The target is molybdenum cofactor guanylyltransferase from Streptosporangiales.

Target sequence: MTAYGGDVFDAVILAGGRAERLGGVDKPGLEVGGTPMVGNVAAAAREAGRVVIVGPARAIPGAVFVREDPPGAGPVPALRAGLAEVTAPWVVLLAGDLPFLAPSHLSTLLAQTGAGRGVVAVDGEGREQWLLGVWEAAGLREALAAYEGRSLRGLLAPLVGRRVPLPRQAWFDCDTRDDLEEARNERAG

Starting minibinder sequence: LSREEKLSQYPLALMYIAYFQEELEEVRERMRENGRTEETDREERIIIRKLRELYEIRDYYFRELQ

The two are predicted to dock like this:
């Protein structure tokens, strides 16, 4: 195993969204097998120099917790809050509900960073997973400084240098509502 | 994927299947008591899709253990 690490990338995990009405249960701290879902994502990113979780604070060793202001303001304000804690040149940007994410999936994405300012995973249909990717920190800061939109797609799409297929296990999530509905509402709106 | 990753993921898939099976029964119980609505129909479809995806994940990791 190569020594990827703290001088190469930090991780930002967006865990502040709520799974509304999927069975009537809020899921951000949901434990399956005794580990909260966001803890599984943090464990996948354990080789990061810093793991920043944007969401309600929990007992996850070594993680830095922050919140956007106001809490729940959306994924772009959440990314701004998390990015303020980043010191590495690359940011692994993750959803908090990727229970089968593994370090090898992140290594695959990180290996592709030489082709631009961002690497985004794609699913089996080629659809970009905007909360499963690696982004140049400087590029994110430049984009955020100029960005007035609300969607991660609008912010991140101009930065993409590579689109990388990953197996279903990497991008399977327990909540599909927010990103898909936000994208459809944006197009319709 | 490492062997350690594969060995830990099969039981995890089984746990999430059980979780979503319970979620599906809860939604169907609400439908039986209160009737079907657009929201409960949507919830059911989402959960069924998640279970189909989880069965594929389970089968993948099961084969990797053989």
């Amino acid at each position: 195993m190569t020594a990827y690490g703290g001088d190469v990338f930090d991780a930002v995990i967006l865990a502040g969204g709520r799974a509304e009405r999927l069975g009537g249960v809020d899921k951000p701290g949901l434990e399956v097998g005794g580990t909260p879902m966001v803890g599984n994502v943090a464990a996948a990113a354990r080789e990061a120099g810093r793991v920043v979780i944007v969401g309600p604070a929990r007992a996850i060793p070594g993680a830095v917790f922050v919140r956007e202001d106001p809490p729940g303001a959306g994924p772009v304000p959440a990314l701004r809050a998390g990015l303020a804690e980043v010191t590495a040149p690359w940011v692994v940007l993750l959803a908090g509900d990727l229970p089968f994410l593994a370090p090898s999936h992140l290594s695959t994405l990180l290996a592709q960073t030489g082709a631009g300012r961002g690497v985004v995973a794609v699913d089996g249909e080629g659809r970009e997973q905007w909360l499963l990717g690696v982004w140049e920190a400087a590029g994110l800061r430049e984009a955020l400084a100029a960005y007035e939109g609300r969607s991660l797609r609008g912010l991140l799409a101009p930065l993409v240098g590579r689109r990388v297929p990953l197996p279903r296990q990497a991008w399977f999530d327990c909540d599909t509502r927010d990103d898909l509905e936000e994208a459809r509402n944006e197009r319709a709106g | 994927l490492s062997r350690e990753e594969k060995l830990s993921q099969y039981p995890l898939a089984l746990m999430y299947i059980a979780y979503f099976q319970e979620e599906l029964e809860e939604v169907r119980e609400r439908m039986r008591e209160n009737g079907r609505t657009e929201e409960t129909d949507r919830e059911e479809r989402i959960i069924i899709r998640k279970l189909r995806e989880l069965y594929e994940i389970r089968d993948y990791y099961f084969r990797e253990l053989q």

Everything said here about structures and binding comes from computational prediction, not from measurement.

## Trial 1: Q9V

Q9V is evaluated first, and the predicted verdict is a loss. In the starting design, Q9 in the binder's first helix rests against target F100 and hydrogen-bonds to its backbone. Valine keeps the packing, but its nonpolar side chain cannot make that bond, which is a likely reason for the decline.

Elsewhere, binder Y61 gains a hydrogen bond to target Q169, while binder K50 and Y60 lose touch with target T176 and Q169, respectively. The starting design remains the incumbent, the best design so far.

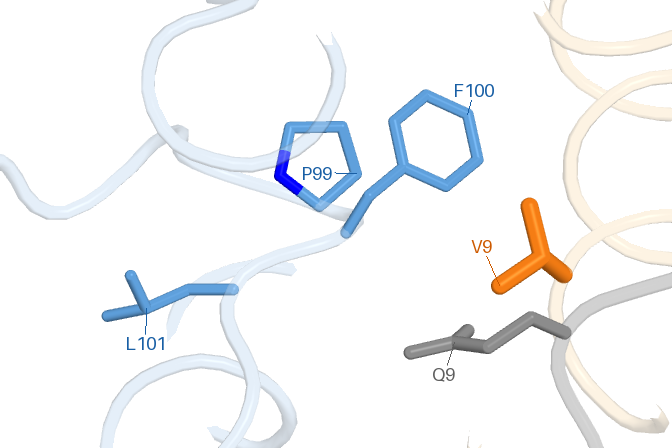
Q9V beside target P99, F100 and L101, with the old side chain in gray, the new one in orange and the target's residues in blue. Only one of the repeated predictions is pictured each time, with dashes for its possible hydrogen bonds; the text counts only contacts that most of the models share.

## Trial 2: L54F

Given L54F, the model expects greatly diminished binding. L54, in the binder's second helix, lies against two aromatic residues of the target, F100 and F172. Another ring might seem a natural partner for them, yet with phenylalanine here the binder cannot be placed on the target with any confidence.

There are therefore no reliable new contacts to inspect. A reasonable inference is that leucine already fills the space, and that a larger, stiffer side chain keeps the surfaces from meeting. L54 stays.

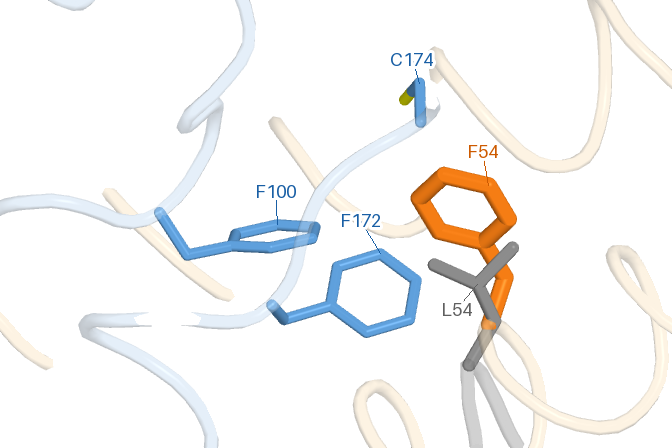
L54F with target F100, F172 and C174.

## Trial 3: Y16L

When you put Y16L into the binder, predicted affinity for the target rises. Y16, in the first helix, touches target V32, M37, P99, F100 and C174. Leucine reaches only P99 and F100, but the binder settles into a somewhat different position, and its L12 now meets target P99 as well.

The tyrosine may have been propping the helix away from a better fit against this largely nonpolar patch. A residue that touches many neighbors can still be worth replacing. Y16L is carried forward in the new incumbent.

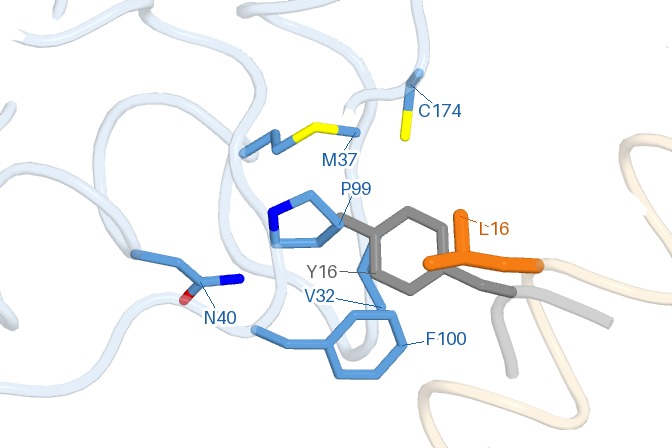
Y16L among target V32, M37, P99, F100 and C174.

## Trial 4: L12F

For L12F, predicted affinity declines from that of the incumbent. Binder L12 sits one helical turn from L16 and contacts target V32, P99 and F100. Phenylalanine touches exactly the same residues, so the contacts alone do not explain the loss. The ring brings extra bulk without finding a new partner, and may simply fit less comfortably. The change is dropped.

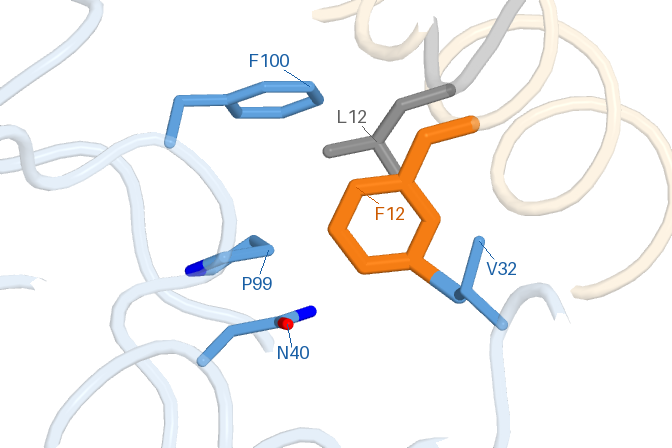
L12F near target V32, N40, P99 and F100.

## Trial 5: E53Q

E53Q receives a neutral verdict on predicted binding. In the second helix, binder E53 lies against target R168 and F172 and forms a salt bridge with the arginine. Glutamine has nearly the same shape but no charge, so it preserves the packing and gives up the bridge. Binder Q9 also loses contact with target F100.

The negative charge appears dispensable, as often happens at a protein surface, where water competes for charged groups. With no gain to keep, the incumbent retains E53.

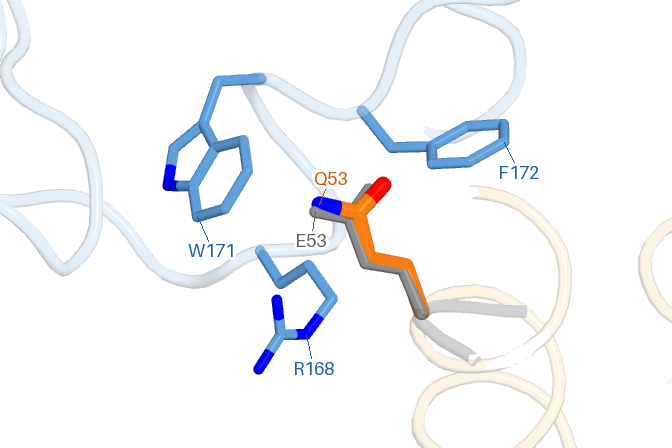
E53Q alongside target R168, W171 and F172.

## Trial 6: Q9N

With Q9N, the model expects improved binding. In the incumbent, binder Q9 touches target F100 but no longer shows the backbone hydrogen bond it had at the start. Asparagine, one carbon shorter, keeps that touch. Farther away, binder Y61 comes into contact with target F100, and the salt bridge from binder E53 to target R168 disappears.

The shorter amide may let both helices close around F100. Shortness alone is probably not enough, since the branched, nonpolar valine fared worse here, although that was before Y16L. The incumbent now carries Q9N + Y16L.

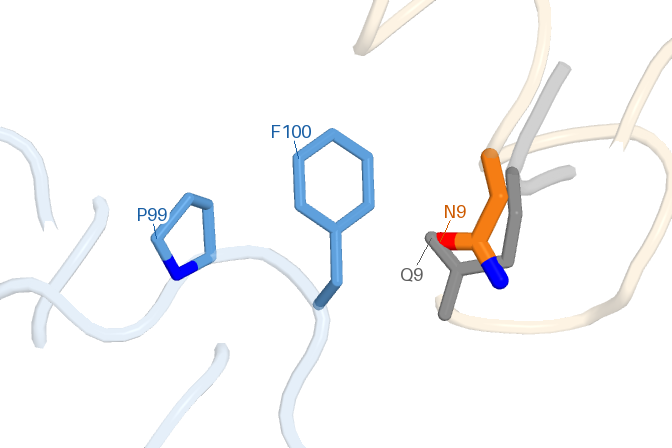
Q9N next to target P99 and F100.

## Trial 7: M15F

Put M15F into the binder, and affinity for the target is predicted to fall. M15, in the first helix, leans on target V32. Phenylalanine keeps that contact and extends to target L30.

Added nonpolar contact would ordinarily look helpful, so the contacts do not account for this result. Perhaps a rigid ring adapts to this loop of the target less easily than flexible methionine does. M15 is kept.

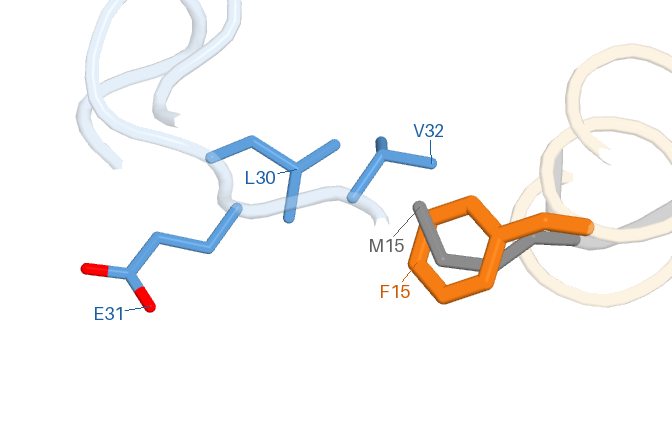
M15F by target L30, E31 and V32.

## Trial 8: Y19E

For Y19E, predicted affinity shows no real departure from the incumbent. Binder Y19, farther along the first helix, lies against target K27. A glutamate could in principle pair with that lysine, but E19 makes no lasting contact with the target at all.

Placing opposite charges near each other does not guarantee a salt bridge. Losing the tyrosine also costs little, which suggests that its contact is peripheral. The incumbent is unchanged.

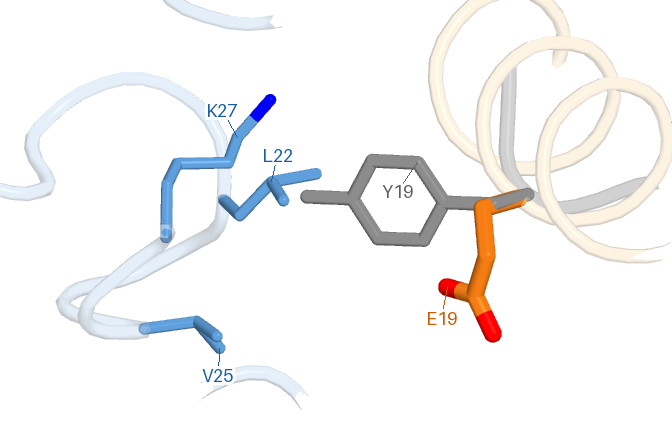
Y19E with target L22, V25 and K27.

## Trial 9: L12N

The predicted verdict on L12N is neutral. Where binder L12 touches target V32, P99 and F100, the smaller, polar asparagine touches only V32. In the other helix, binder E56 picks up a packing contact with target R168.

That distant gain might offset the loss, or the leucine's contacts may be worth less than they appear. Taken with L12F, this suggests that position 12 accepts a smaller side chain more readily than a larger one. L12 remains.

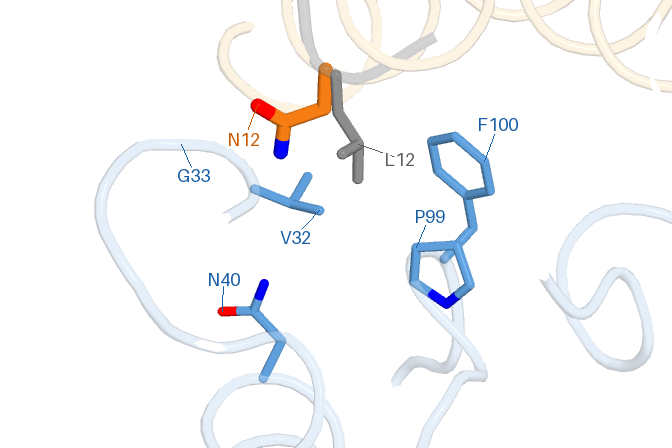
L12N among target V32, G33, P99 and F100.

## Trial 10: L1Y

Given L1Y, the model expects essentially unaltered binding. This residue begins the binder's N-terminal loop. It touches target H105 in the starting design, but has no consistent partner in the incumbent, and tyrosine finds none either. Chain ends are often mobile, so even a large aromatic side chain may have little chance to settle on the target. The change is not adopted.

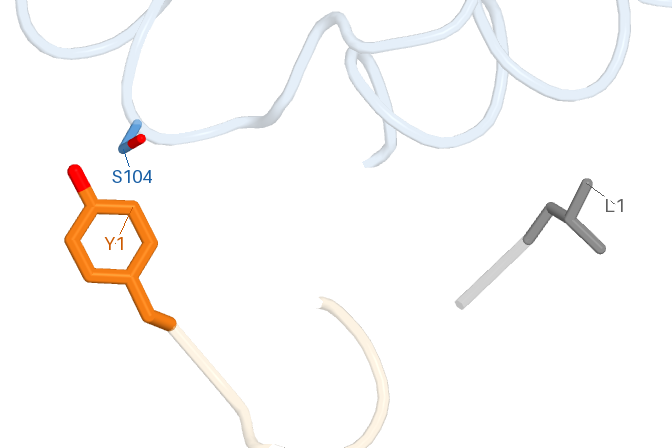
L1Y near target S104, with the old binder laid onto the new pose.

## Trial 11: R3Q

When R3Q goes into the binder, predicted affinity holds. The change removes a positive charge from the same N-terminal loop. Neither arginine nor glutamine maintains contact with the target, so there is no direct interaction to lose or gain, and any longer-range effect of the charge seems small. The incumbent keeps R3.

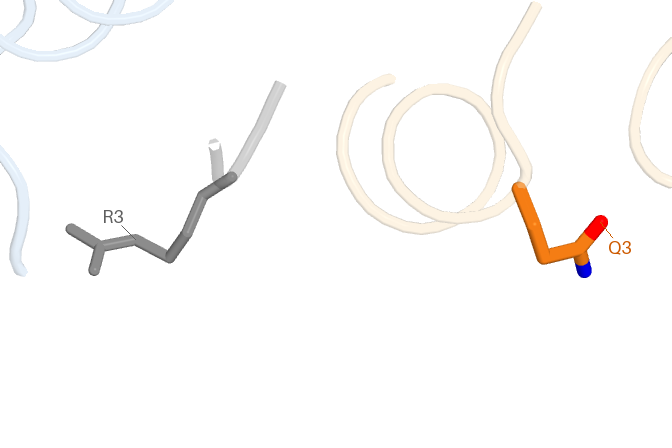
R3Q with the old binder laid onto the new pose and no target residue close enough to be drawn.

## Trial 12: E53N

For E53N, predicted affinity improves on the incumbent. By now, binder E53 rests against target R168 and F172 without a salt bridge. Asparagine keeps both contacts and adds a hydrogen bond to R168. One turn along the helix, binder E56 trades its own salt bridge with that arginine for a packing contact.

Glutamine offered the same amide group in an earlier incumbent without benefit, so removing the charge is unlikely to be the whole explanation. The shorter side chain probably holds its amide at a better distance from the arginine. The incumbent becomes Q9N + Y16L + E53N.

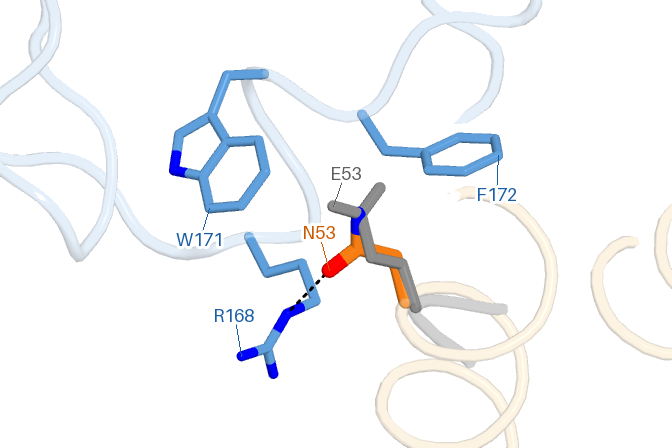
E53N beside target R168, W171 and F172.

## Trial 13: M15F

M15F is evaluated on this incumbent, and the predicted verdict is a loss. Binder M15 now only grazes target G33. With phenylalanine, the binder is modelled in a different pose, where the ring meets target L14, G16 and P75.

These contacts belong to another arrangement of the complex, so they cannot be read as additions to the existing interface. The ring has now fared worse in two backgrounds, suggesting that it is a poor match for this position. M15 stays.

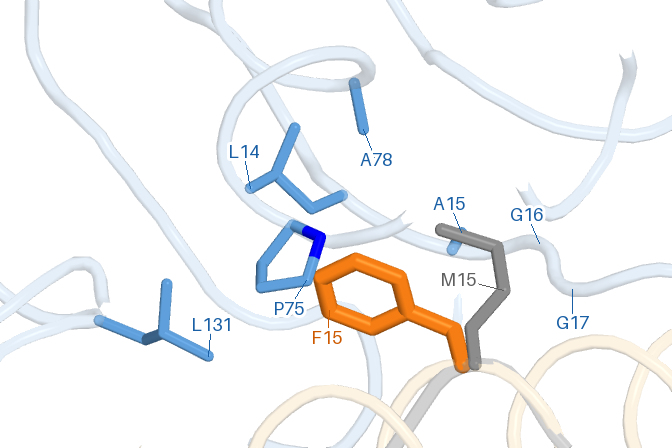
M15F with target L14, G16 and P75, the old binder laid onto the new pose.

## Trial 14: Y61L

With Y61L, the model expects diminished binding. Y61, toward the end of the binder's second helix, contacts both target F100 and Q169. Leucine holds on to neither, and the binder moves on the target.

The tyrosine's length and broad ring probably let it span a gap that leucine cannot. The same substitution helped at position 16, which shows how much a change depends on its surroundings. Y61 is retained.

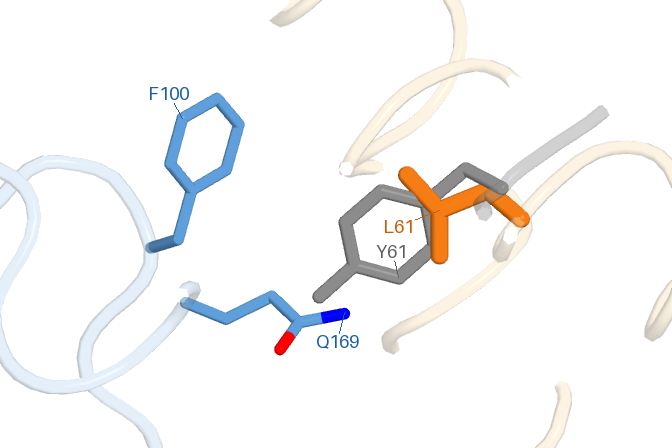
Y61L near target F100 and Q169.

## Trial 15: S2Y

When you introduce S2Y, affinity for the target is predicted to hold. Like its neighbors in the binder's N-terminal loop, position 2 has no persistent contact with the target, whether it is serine or tyrosine. Elsewhere, binder R49 comes close to target R127, a potentially repulsive pairing of positive charges that brings no evident net penalty. The incumbent stands.

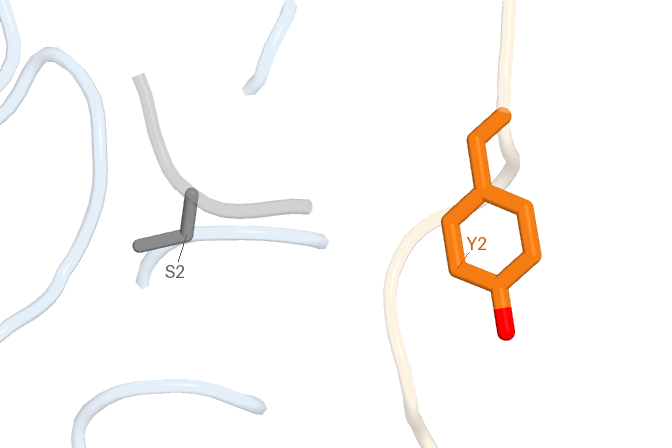
S2Y with the old binder laid onto the new pose and no target residue within drawing range.

## Trial 16: F20N

For F20N, predicted affinity drops far below that of the incumbent. F20, in the binder's first helix, covers target C174 and T176. The small, polar asparagine loses both contacts, and the binder slips from its position. Hydrogen bonds are lost too, from binder Y19 to target K27 and from binder K50 to the backbone of target D173.

Because the disruption reaches both helices, the ring probably acts as an anchor that keeps nearby polar groups aligned with their partners. F20 is kept.

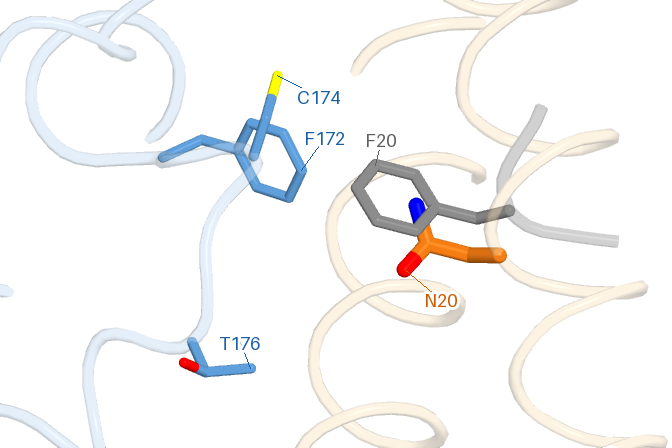
F20N with target F172, C174 and T176.

## Trial 17: M15S

M15S draws a neutral verdict on predicted binding. Binder M15 only brushes target G33, and serine, after some repositioning of the binder, makes similarly faint contact with target V32. Most of the side chain can thus be removed at little cost. Together with the phenylalanine results, this suggests that position 15 contributes little but can interfere when it carries a bulky ring. The incumbent keeps M15.

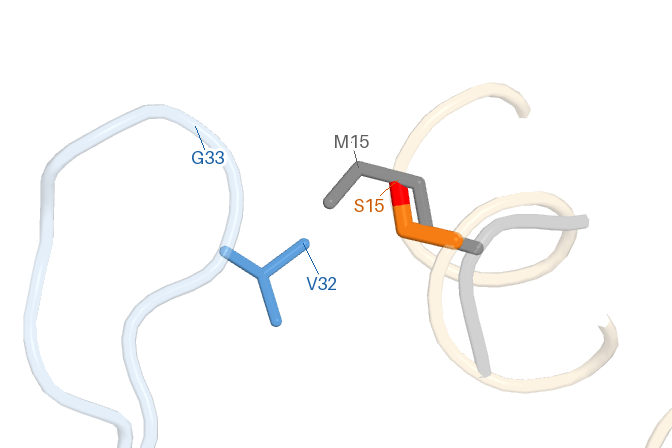
M15S beside target V32 and G33.

## The resulting design

The best design is Q9N + Y16L + E53N. It is predicted to bind far better than the starting design, and its interface is modelled with confidence. Each retained change replaces a side chain with a smaller one.

Final sequence: LSREEKLSNYPLALMLIAYFQEELEEVRERMRENGRTEETDREERIIIRKLRNLYEIRDYYFRELQ

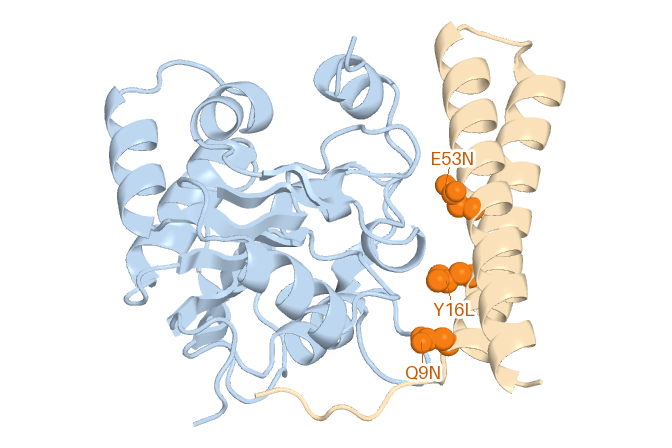
The whole final complex, with the target in pale blue, the binder in pale orange and the side chains changed by Q9N + Y16L + E53N as orange spheres.

## What this target wants from a binder

The predictions favor a close, mostly nonpolar fit around target F100 and F172. Binder N9, L12, A13 and L16 meet F100 from the first helix, and L54, I57 and Y61 meet it from the second, with L54 and I57 also touching F172. Leucine is preferred to the aromatic alternatives tried at binder positions 16 and 54. Rings are favored at position 20, over target C174 and T176, and at position 61, between target F100 and Q169.

For polar contacts, the predictions favor short, neutral amides at binder positions 9 and 53, the latter hydrogen-bonding to target R168. Binder K50 forms a salt bridge with target D173 and hydrogen-bonds to the backbone of target D173 and D175, though no trial tests its importance.

The changes to avoid, by these predictions, are above all L54F and F20N, followed by phenylalanine at binder positions 12 or 15, leucine at 61 and valine at 9. The substitutions tried at the binder's first three residues and at position 19 make little predicted difference.